Side-chain changes in a minibinder against a Prevotellaceae helix-turn-helix regulator

A methionine, set on a helix between acidic residues and next to a patch of phenylalanine and leucine, marks the binding site on the target, a helix-turn-helix transcriptional regulator from Prevotellaceae (possibly one domain of it). The binder is a 91-residue minibinder. All structures and binding effects here are computed, not measured, and may be mistaken.

Target sequence: MGVLLKSIRKILVELIDRIDSGECATTDEQERMFLDLCTMIADKERRVSKYEACRYLNMSRAKFDRYVSEGRIPHGRKSPGFKELSWSLAELDSCKLNKC

Starting binder sequence: NNPDELSEKQLNFLYLFILLHRALALAAREIAEEDIEFAKEVLKKGKKHLKIILKKVKKETSKKAKKVIKEAKEVLKLIEEVEKEIEEKEQ

A model of the two together, with the target as the first chain:
Amino acid sequence: MGVLLKSIRKILVELIDRIDSGECATTDEQERMFLDLCTMIADKERRVSKYEACRYLNMSRAKFDRYVSEGRIPHGRKSPGFKELSWSLAELDSCKLNKC
Amino acid sequence: NNPDELSEKQLNFLYLFILLHRALALAAREIAEEDIEFAKEVLKKGKKHLKIILKKVKKETSKKAKKVIKEAKEVLKLIEEVEKEIEEKEQ
Repeated sequence: MGVLLKSIRKILVELIDRIDSGECATTDEQERMFLDLCTMIADKERRVSKYEACRYLNMSRAKFDRYVSEGRIPHGRKSPGFKELSWSLAELDSCKLNKC
Repeated sequence: NNPDELSEKQLNFLYLFILLHRALALAAREIAEEDIEFAKEVLKKGKKHLKIILKKVKKETSKKAKKVIKEAKEVLKLIEEVEKEIEEKEQ
């Protein structure tokens, strides 16, 4: 783990500690900014349905299914909130870099 | 009394939030080596948030608010420098 990741971890720990101790408070706008940042980061780990994955990769369902069978796209998995298989945006981004 | 004035606790939050963006901006240099589009998103989000913060605190006069303003300006400058570095590498 690099020095920059250690710095991020330290800042997050301090933020949590100060919230728990009541030394921090937020306005509605500050909460929205924090959630906006967290949402951006979580989009890399956000899970999507096959339909959404196909749209994200700009490919047909038939091509997507073929790439999964060939191992070019990871096999989907069941996760909370999905009736069918799901993929993370991080998994789909890795396929983009390998020209899926 | 002044609806535009931030409490000390709210300034504490902003200061840590700005430092988080500083760390993310520094990390963006490394992120760009593997995911240049995500690095750009990190930097764009930082600029958006820091501009909002500066609009809210720019007229504040307390010592803690001045520290927040200074740090926000420094991090905004850092973000713009990193964006320029990333743009130059794309050429």

The methionine is target Met33. The binder's first helix runs from the target's Gly22–Thr27 loop across Leu15, Met33, Phe34 and Leu37, while its second helix follows target Glu29, Met33, Asp36, Met40 and Lys44. Each trial is compared with the reference, the best design so far, which is initially the starting binder.

Trial 1 makes F38Y in the second helix, and the variant's predicted hold on the target is neither firmer nor looser. Binder Phe38 lies against target Met40 and Lys44, whereas tyrosine touches only Lys44. Keeping the aromatic ring may be sufficient here. The change is not retained.

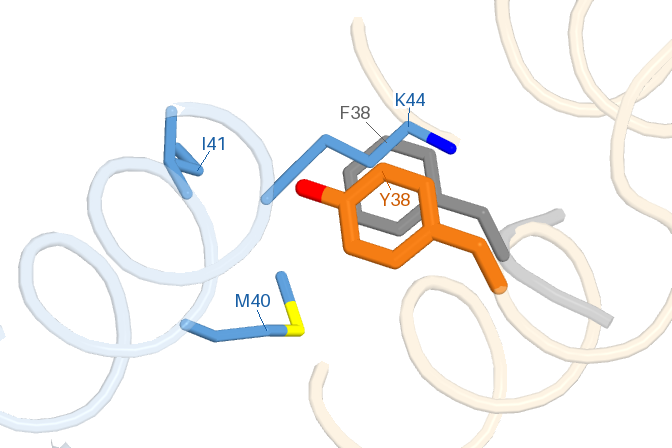
F38Y beside target Met40, Ile41 and Lys44, with the old side chain gray, the new one orange and target residues blue. Only one of the repeated predictions is pictured each time, with dashes for its possible hydrogen bonds; the discussion ignores those that don't recur across predictions.

In trial 2, H21M in the first helix appears, by prediction, to disfavor binding strongly. Binder His21 rests on target Leu37, and with methionine the complex can no longer be modelled confidently. Methionine would ordinarily suit a leucine neighbor, so this contact does not explain the loss. His21 stays.

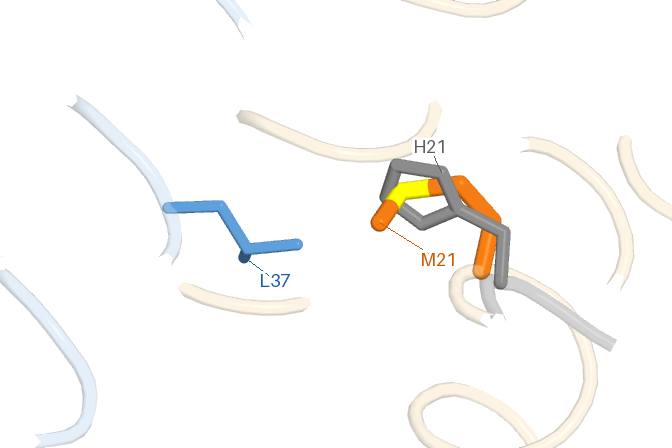
H21M with target Leu37.

When F38L is introduced in trial 3, predicted binding declines. The variant has no reliable placement on the target. Leucine is hydrophobic but lacks the flat face that phenylalanine and tyrosine can offer the long side chain of target Lys44, which may be why it falls short. Phe38 is kept.

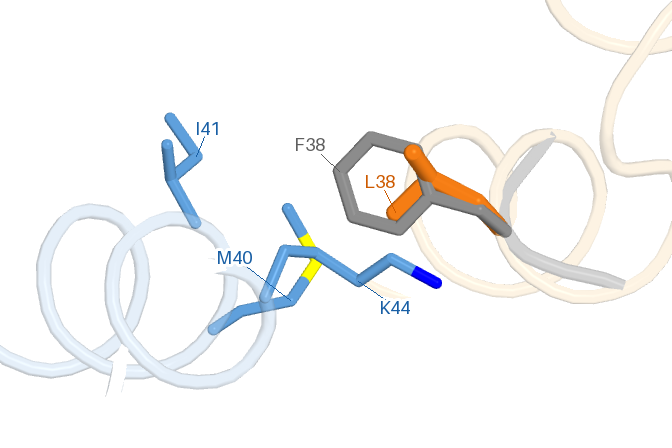
F38L, laid onto the earlier design's pose, with target Met40, Ile41 and Lys44.

Trial 4 tests K9S, near the start of the first helix, and the computed grip on the target is about the same. Binder Lys9 lies along the target loop from Gly22 to Ala25 and hydrogen-bonds to the Gly22 backbone. Serine bonds to the backbone of both Gly22 and Glu23 and still touches Cys24 and Ala25. Both residues make a backbone-to-backbone hydrogen bond with Ala25, suggesting that the loop needs neither a long side chain nor a charge here. The reference is unchanged.

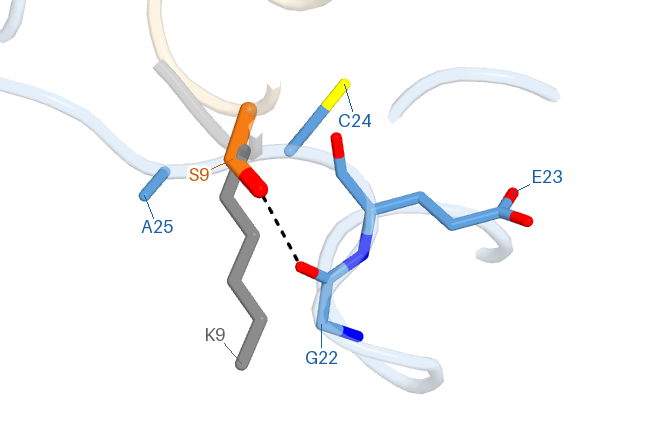
K9S with target Gly22, Glu23, Cys24 and Ala25.

F13N, in trial 5, is predicted to work heavily against binding. Phe13, on the binder's first helix, nestles among target Leu15, Cys24, Thr26, Gln30 and Phe34. Asparagine yields no dependable complex, probably because a small polar amide cannot fill this largely nonpolar pocket. The change is dropped.

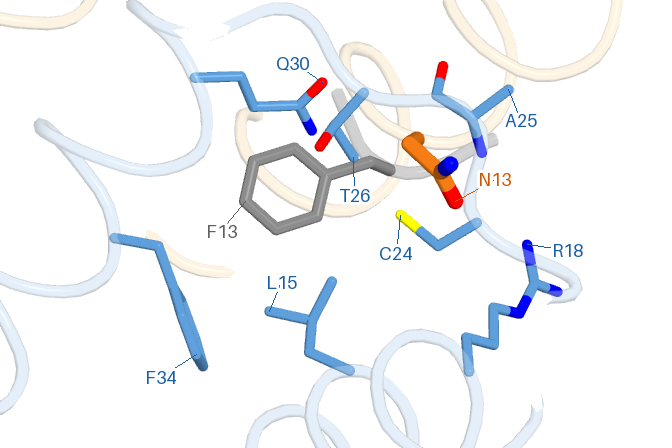
F13N with target Leu15, Arg18, Cys24, Ala25, Thr26, Gln30 and Phe34.

When trial 6 introduces H49R into the second helix, modelled binding improves. Binder His49 touches target Met33, Asp36 and Leu37 and hydrogen-bonds to Asp36. Arginine keeps the contacts with Met33 and Leu37 and forms a salt bridge with Asp36. Its nonpolar stem and charged tip seem well matched to a spot where hydrophobic and acidic residues meet. The gain comes even though binder His21 eases away from Leu37 and binder Lys45 stops packing against Asp36 and Met40. The H49R variant becomes the reference.

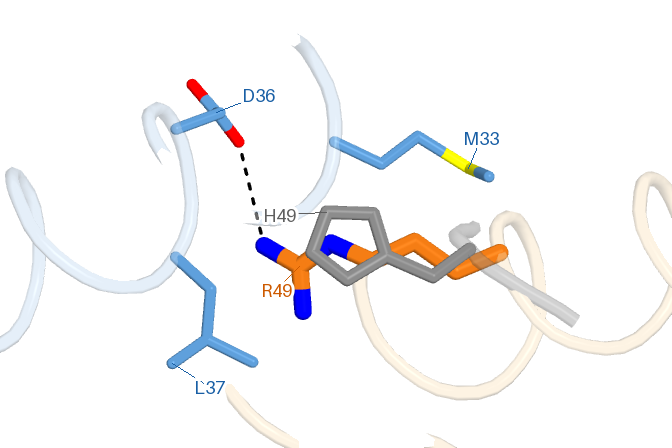
H49R with target Met33, Asp36 and Leu37.

Trial 7 makes F38I, and the predicted hold is much looser than that of the new reference. Binder Phe38 now reaches target Leu4 as well as Met40 and Lys44, while the isoleucine variant cannot be positioned with confidence. Isoleucine, like leucine, has no ring, and its branch near the backbone may also sit poorly in the helix. Phe38 remains.

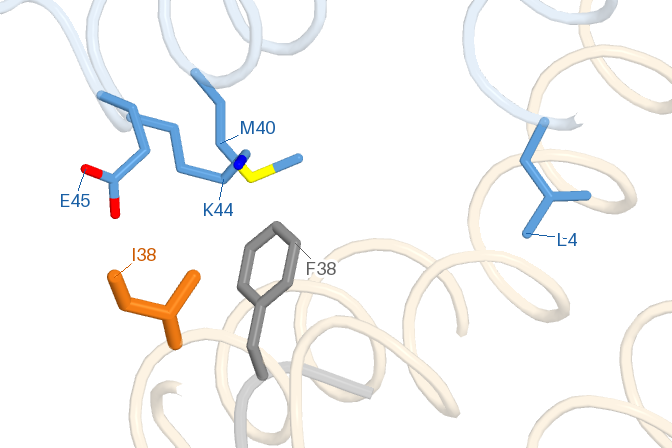
F38I with target Leu4, Met40, Lys44 and Glu45.

Taken on its own, R49Y in trial 8 looks very unfavorable for predicted binding. No trustworthy binding mode emerges. Tyrosine cannot reproduce the salt bridge from binder Arg49 to target Asp36. Since neutral histidine could also occupy this position, the larger rigid ring may additionally fit badly against target Met33 and Leu37. Arg49 is kept.

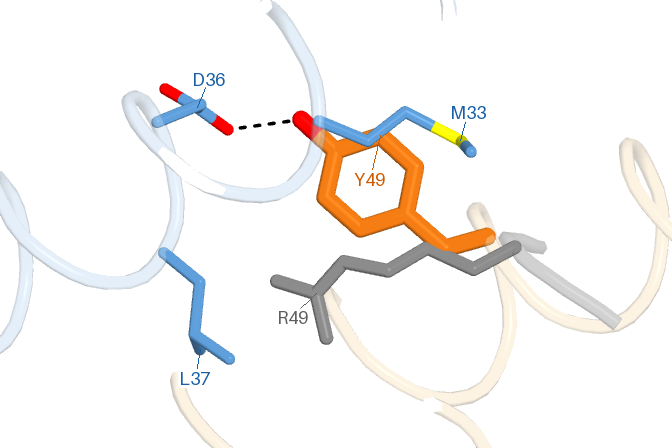
R49Y with target Met33, Asp36 and Leu37.

With I52K in trial 9, computed binding declines sharply. Ile52, one turn further along the binder's second helix, covers target Met33, and lysine leaves the arrangement of the complex uncertain. Although target Glu29 is close, a flexible charged chain is probably a poor substitute for compact hydrophobic packing on the methionine. The change is discarded.

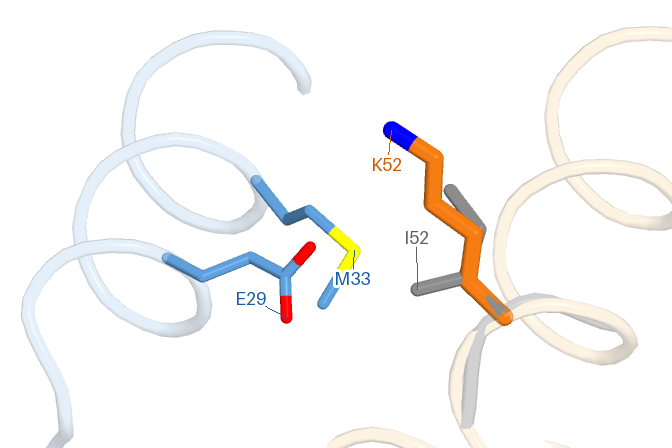
I52K, laid onto the earlier design's pose, with target Glu29 and Met33.

Trial 10 tests F17R in the first helix, and the variant is expected to hold the target far more loosely. Binder Phe17 sits against target Met33, Phe34 and Leu37. Arginine, which gives no convincing complex, would presumably bury a charge among these hydrophobic side chains with nothing to offset it. Phe17 stays.

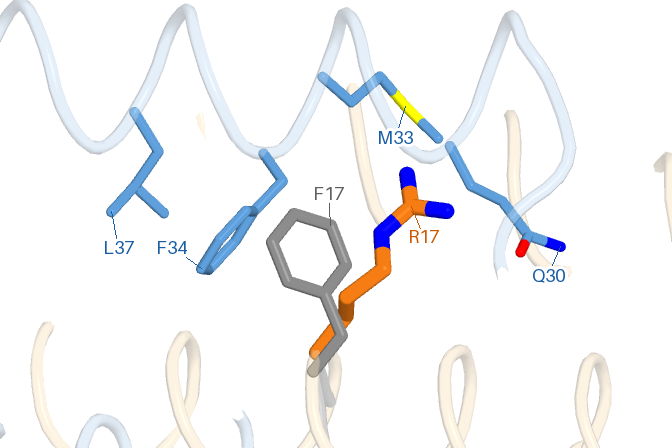
F17R, laid onto the earlier design's pose, with target Gln30, Met33, Phe34 and Leu37.

H21Y, in trial 11, appears strongly detrimental to modelled binding. Binder His21 only grazes target Leu37 in this reference, yet tyrosine, like methionine, leaves the binder without a well-defined placement. So slight a contact cannot account for the result, though both replacements reach further than histidine and may lack room. The reference stands.

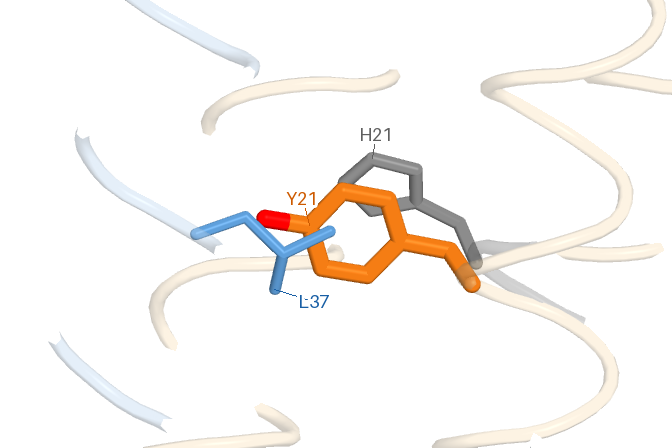
H21Y with target Leu37.

When L16F enters the first helix in trial 12, predicted binding falls steeply. Binder Leu16 lies against target Glu14 and Leu15, and phenylalanine exchanges these contacts for one with Arg18. A potentially repulsive approach between binder Asp35 and target Asp93 disappears, without rescuing the variant. The ring may be giving up useful packing while offering the charged arginine no hydrogen bond. Leu16 is kept.

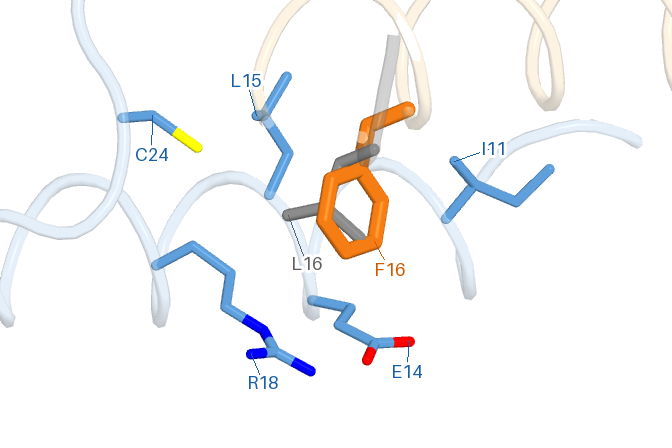
L16F with target Ile11, Glu14, Leu15, Arg18 and Cys24.

Trial 13 makes F13Y, and the computed hold on the target is much weaker. The binder no longer settles reliably on the site. Tyrosine adds only a hydroxyl, so the pocket around binder Phe13, lined by target Leu15, Cys24 and Phe34 among others, seems to have no room or no partner for it. Together with F13N, this points to a need for a wholly nonpolar side chain. The change is set aside.

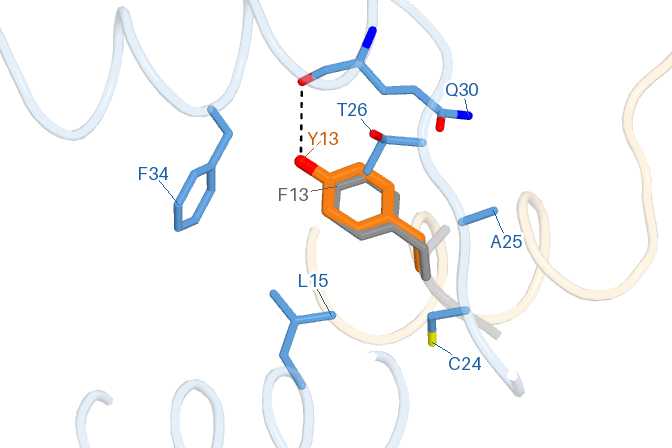
F13Y with target Leu15, Cys24, Ala25, Thr26, Gln30 and Phe34.

In trial 14, L16Y appears to favor binding in the prediction. Binder Tyr16 gives up leucine's contact with target Glu14, but keeps Leu15 and both packs against and hydrogen-bonds to Arg18. Binder Ala23 also gains contact with target Ile8. The approach between binder Asp35 and target Asp93 vanishes, as it does with L16F, so that is unlikely to explain the gain. The contrast with phenylalanine instead implicates the hydroxyl, which finds a polar partner here. The variant, carrying L16Y/H49R, becomes the reference.

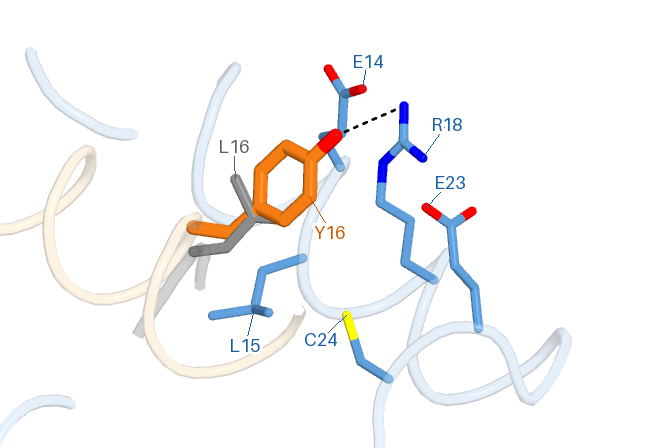
L16Y with target Glu14, Leu15, Arg18, Glu23 and Cys24.

When Q10E is introduced in trial 15, expected binding holds steady. Binder Gln10, early in the first helix, touches target Ala25 and Thr27, and glutamate does the same. The two side chains are similar in shape, and this part of the loop seems indifferent to the added charge. Gln10 is retained.

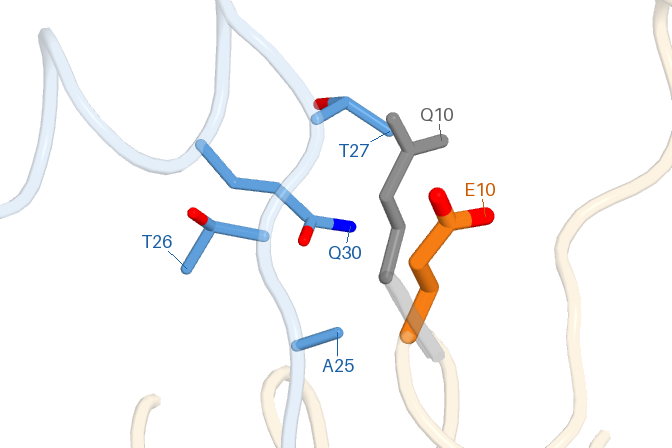
Q10E with target Ala25, Thr26, Thr27 and Gln30.

Trial 16 tests L20A in the first helix, and the predicted hold on the target is firmer. Binder Leu20 contacts target Ile8, Ile11 and Leu37, whereas alanine merely brushes Ile11 and Leu12. Binder Ala23 loses target Ile8, and binder Ile31 and Phe38 lose target Leu4. In exchange, binder Tyr16 gains a hydrogen bond to target Glu23 and contact with Cys24, and binder Phe17 reaches target Leu15. Removing bulk plausibly lets the helix reseat so that its aromatic residues fit better. The change is carried forward.

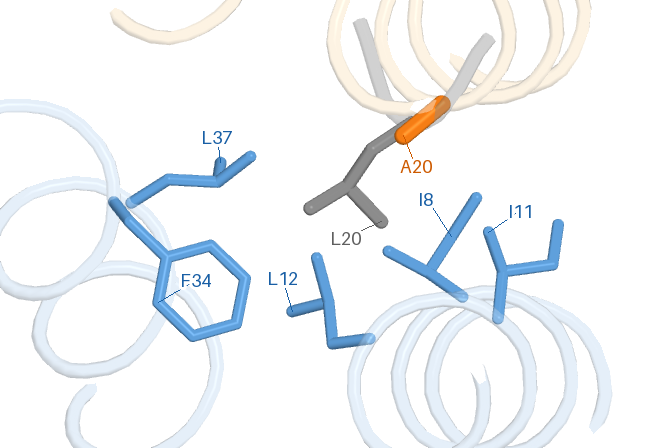
L20A with target Ile8, Ile11, Leu12, Phe34 and Leu37.

The best design overall is L16Y/L20A/H49R. It is predicted to bind far better than the starting binder, and its interface is modelled with confidence.

Final binder sequence: NNPDELSEKQLNFLYYFILAHRALALAAREIAEEDIEFAKEVLKKGKKRLKIILKKVKKETSKKAKKVIKEAKEVLKLIEEVEKEIEEKEQ

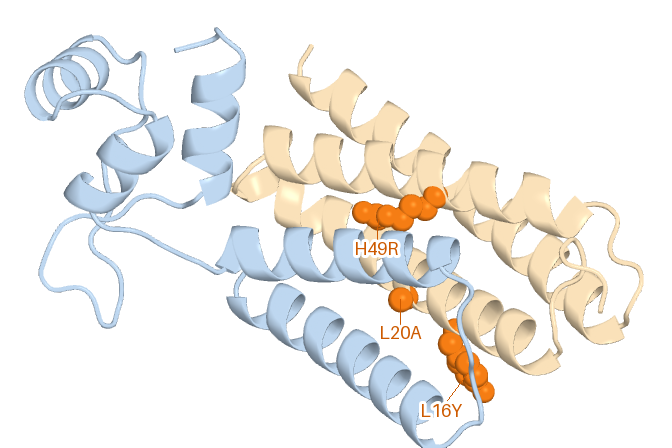
The whole final complex, with the target pale blue, the binder pale orange and the side chains that differ from the start as orange spheres.

For this target, the predictions favor a hydrophobic center made of binder Phe13 in the pocket by target Leu15, Cys24 and Phe34, binder Phe17 against target Met33, Phe34 and Leu37, and binder Ile52 over Met33. Around it, they favor side chains that combine packing with a polar bond: tyrosine at binder position 16 for target Arg18 and Glu23, and arginine at 49 for target Asp36. Binder position 20 does better with small alanine than with leucine, 21 does best with histidine among the residues tried, and 38 prefers an aromatic ring beside target Lys44. Positions 9 and 10, along the target loop, tolerate serine and glutamate respectively. The predictions argue against polar or charged groups at binder positions 13, 17 and 52, phenylalanine at 16, methionine or tyrosine at 21, branched aliphatic residues at 38, and tyrosine at 49.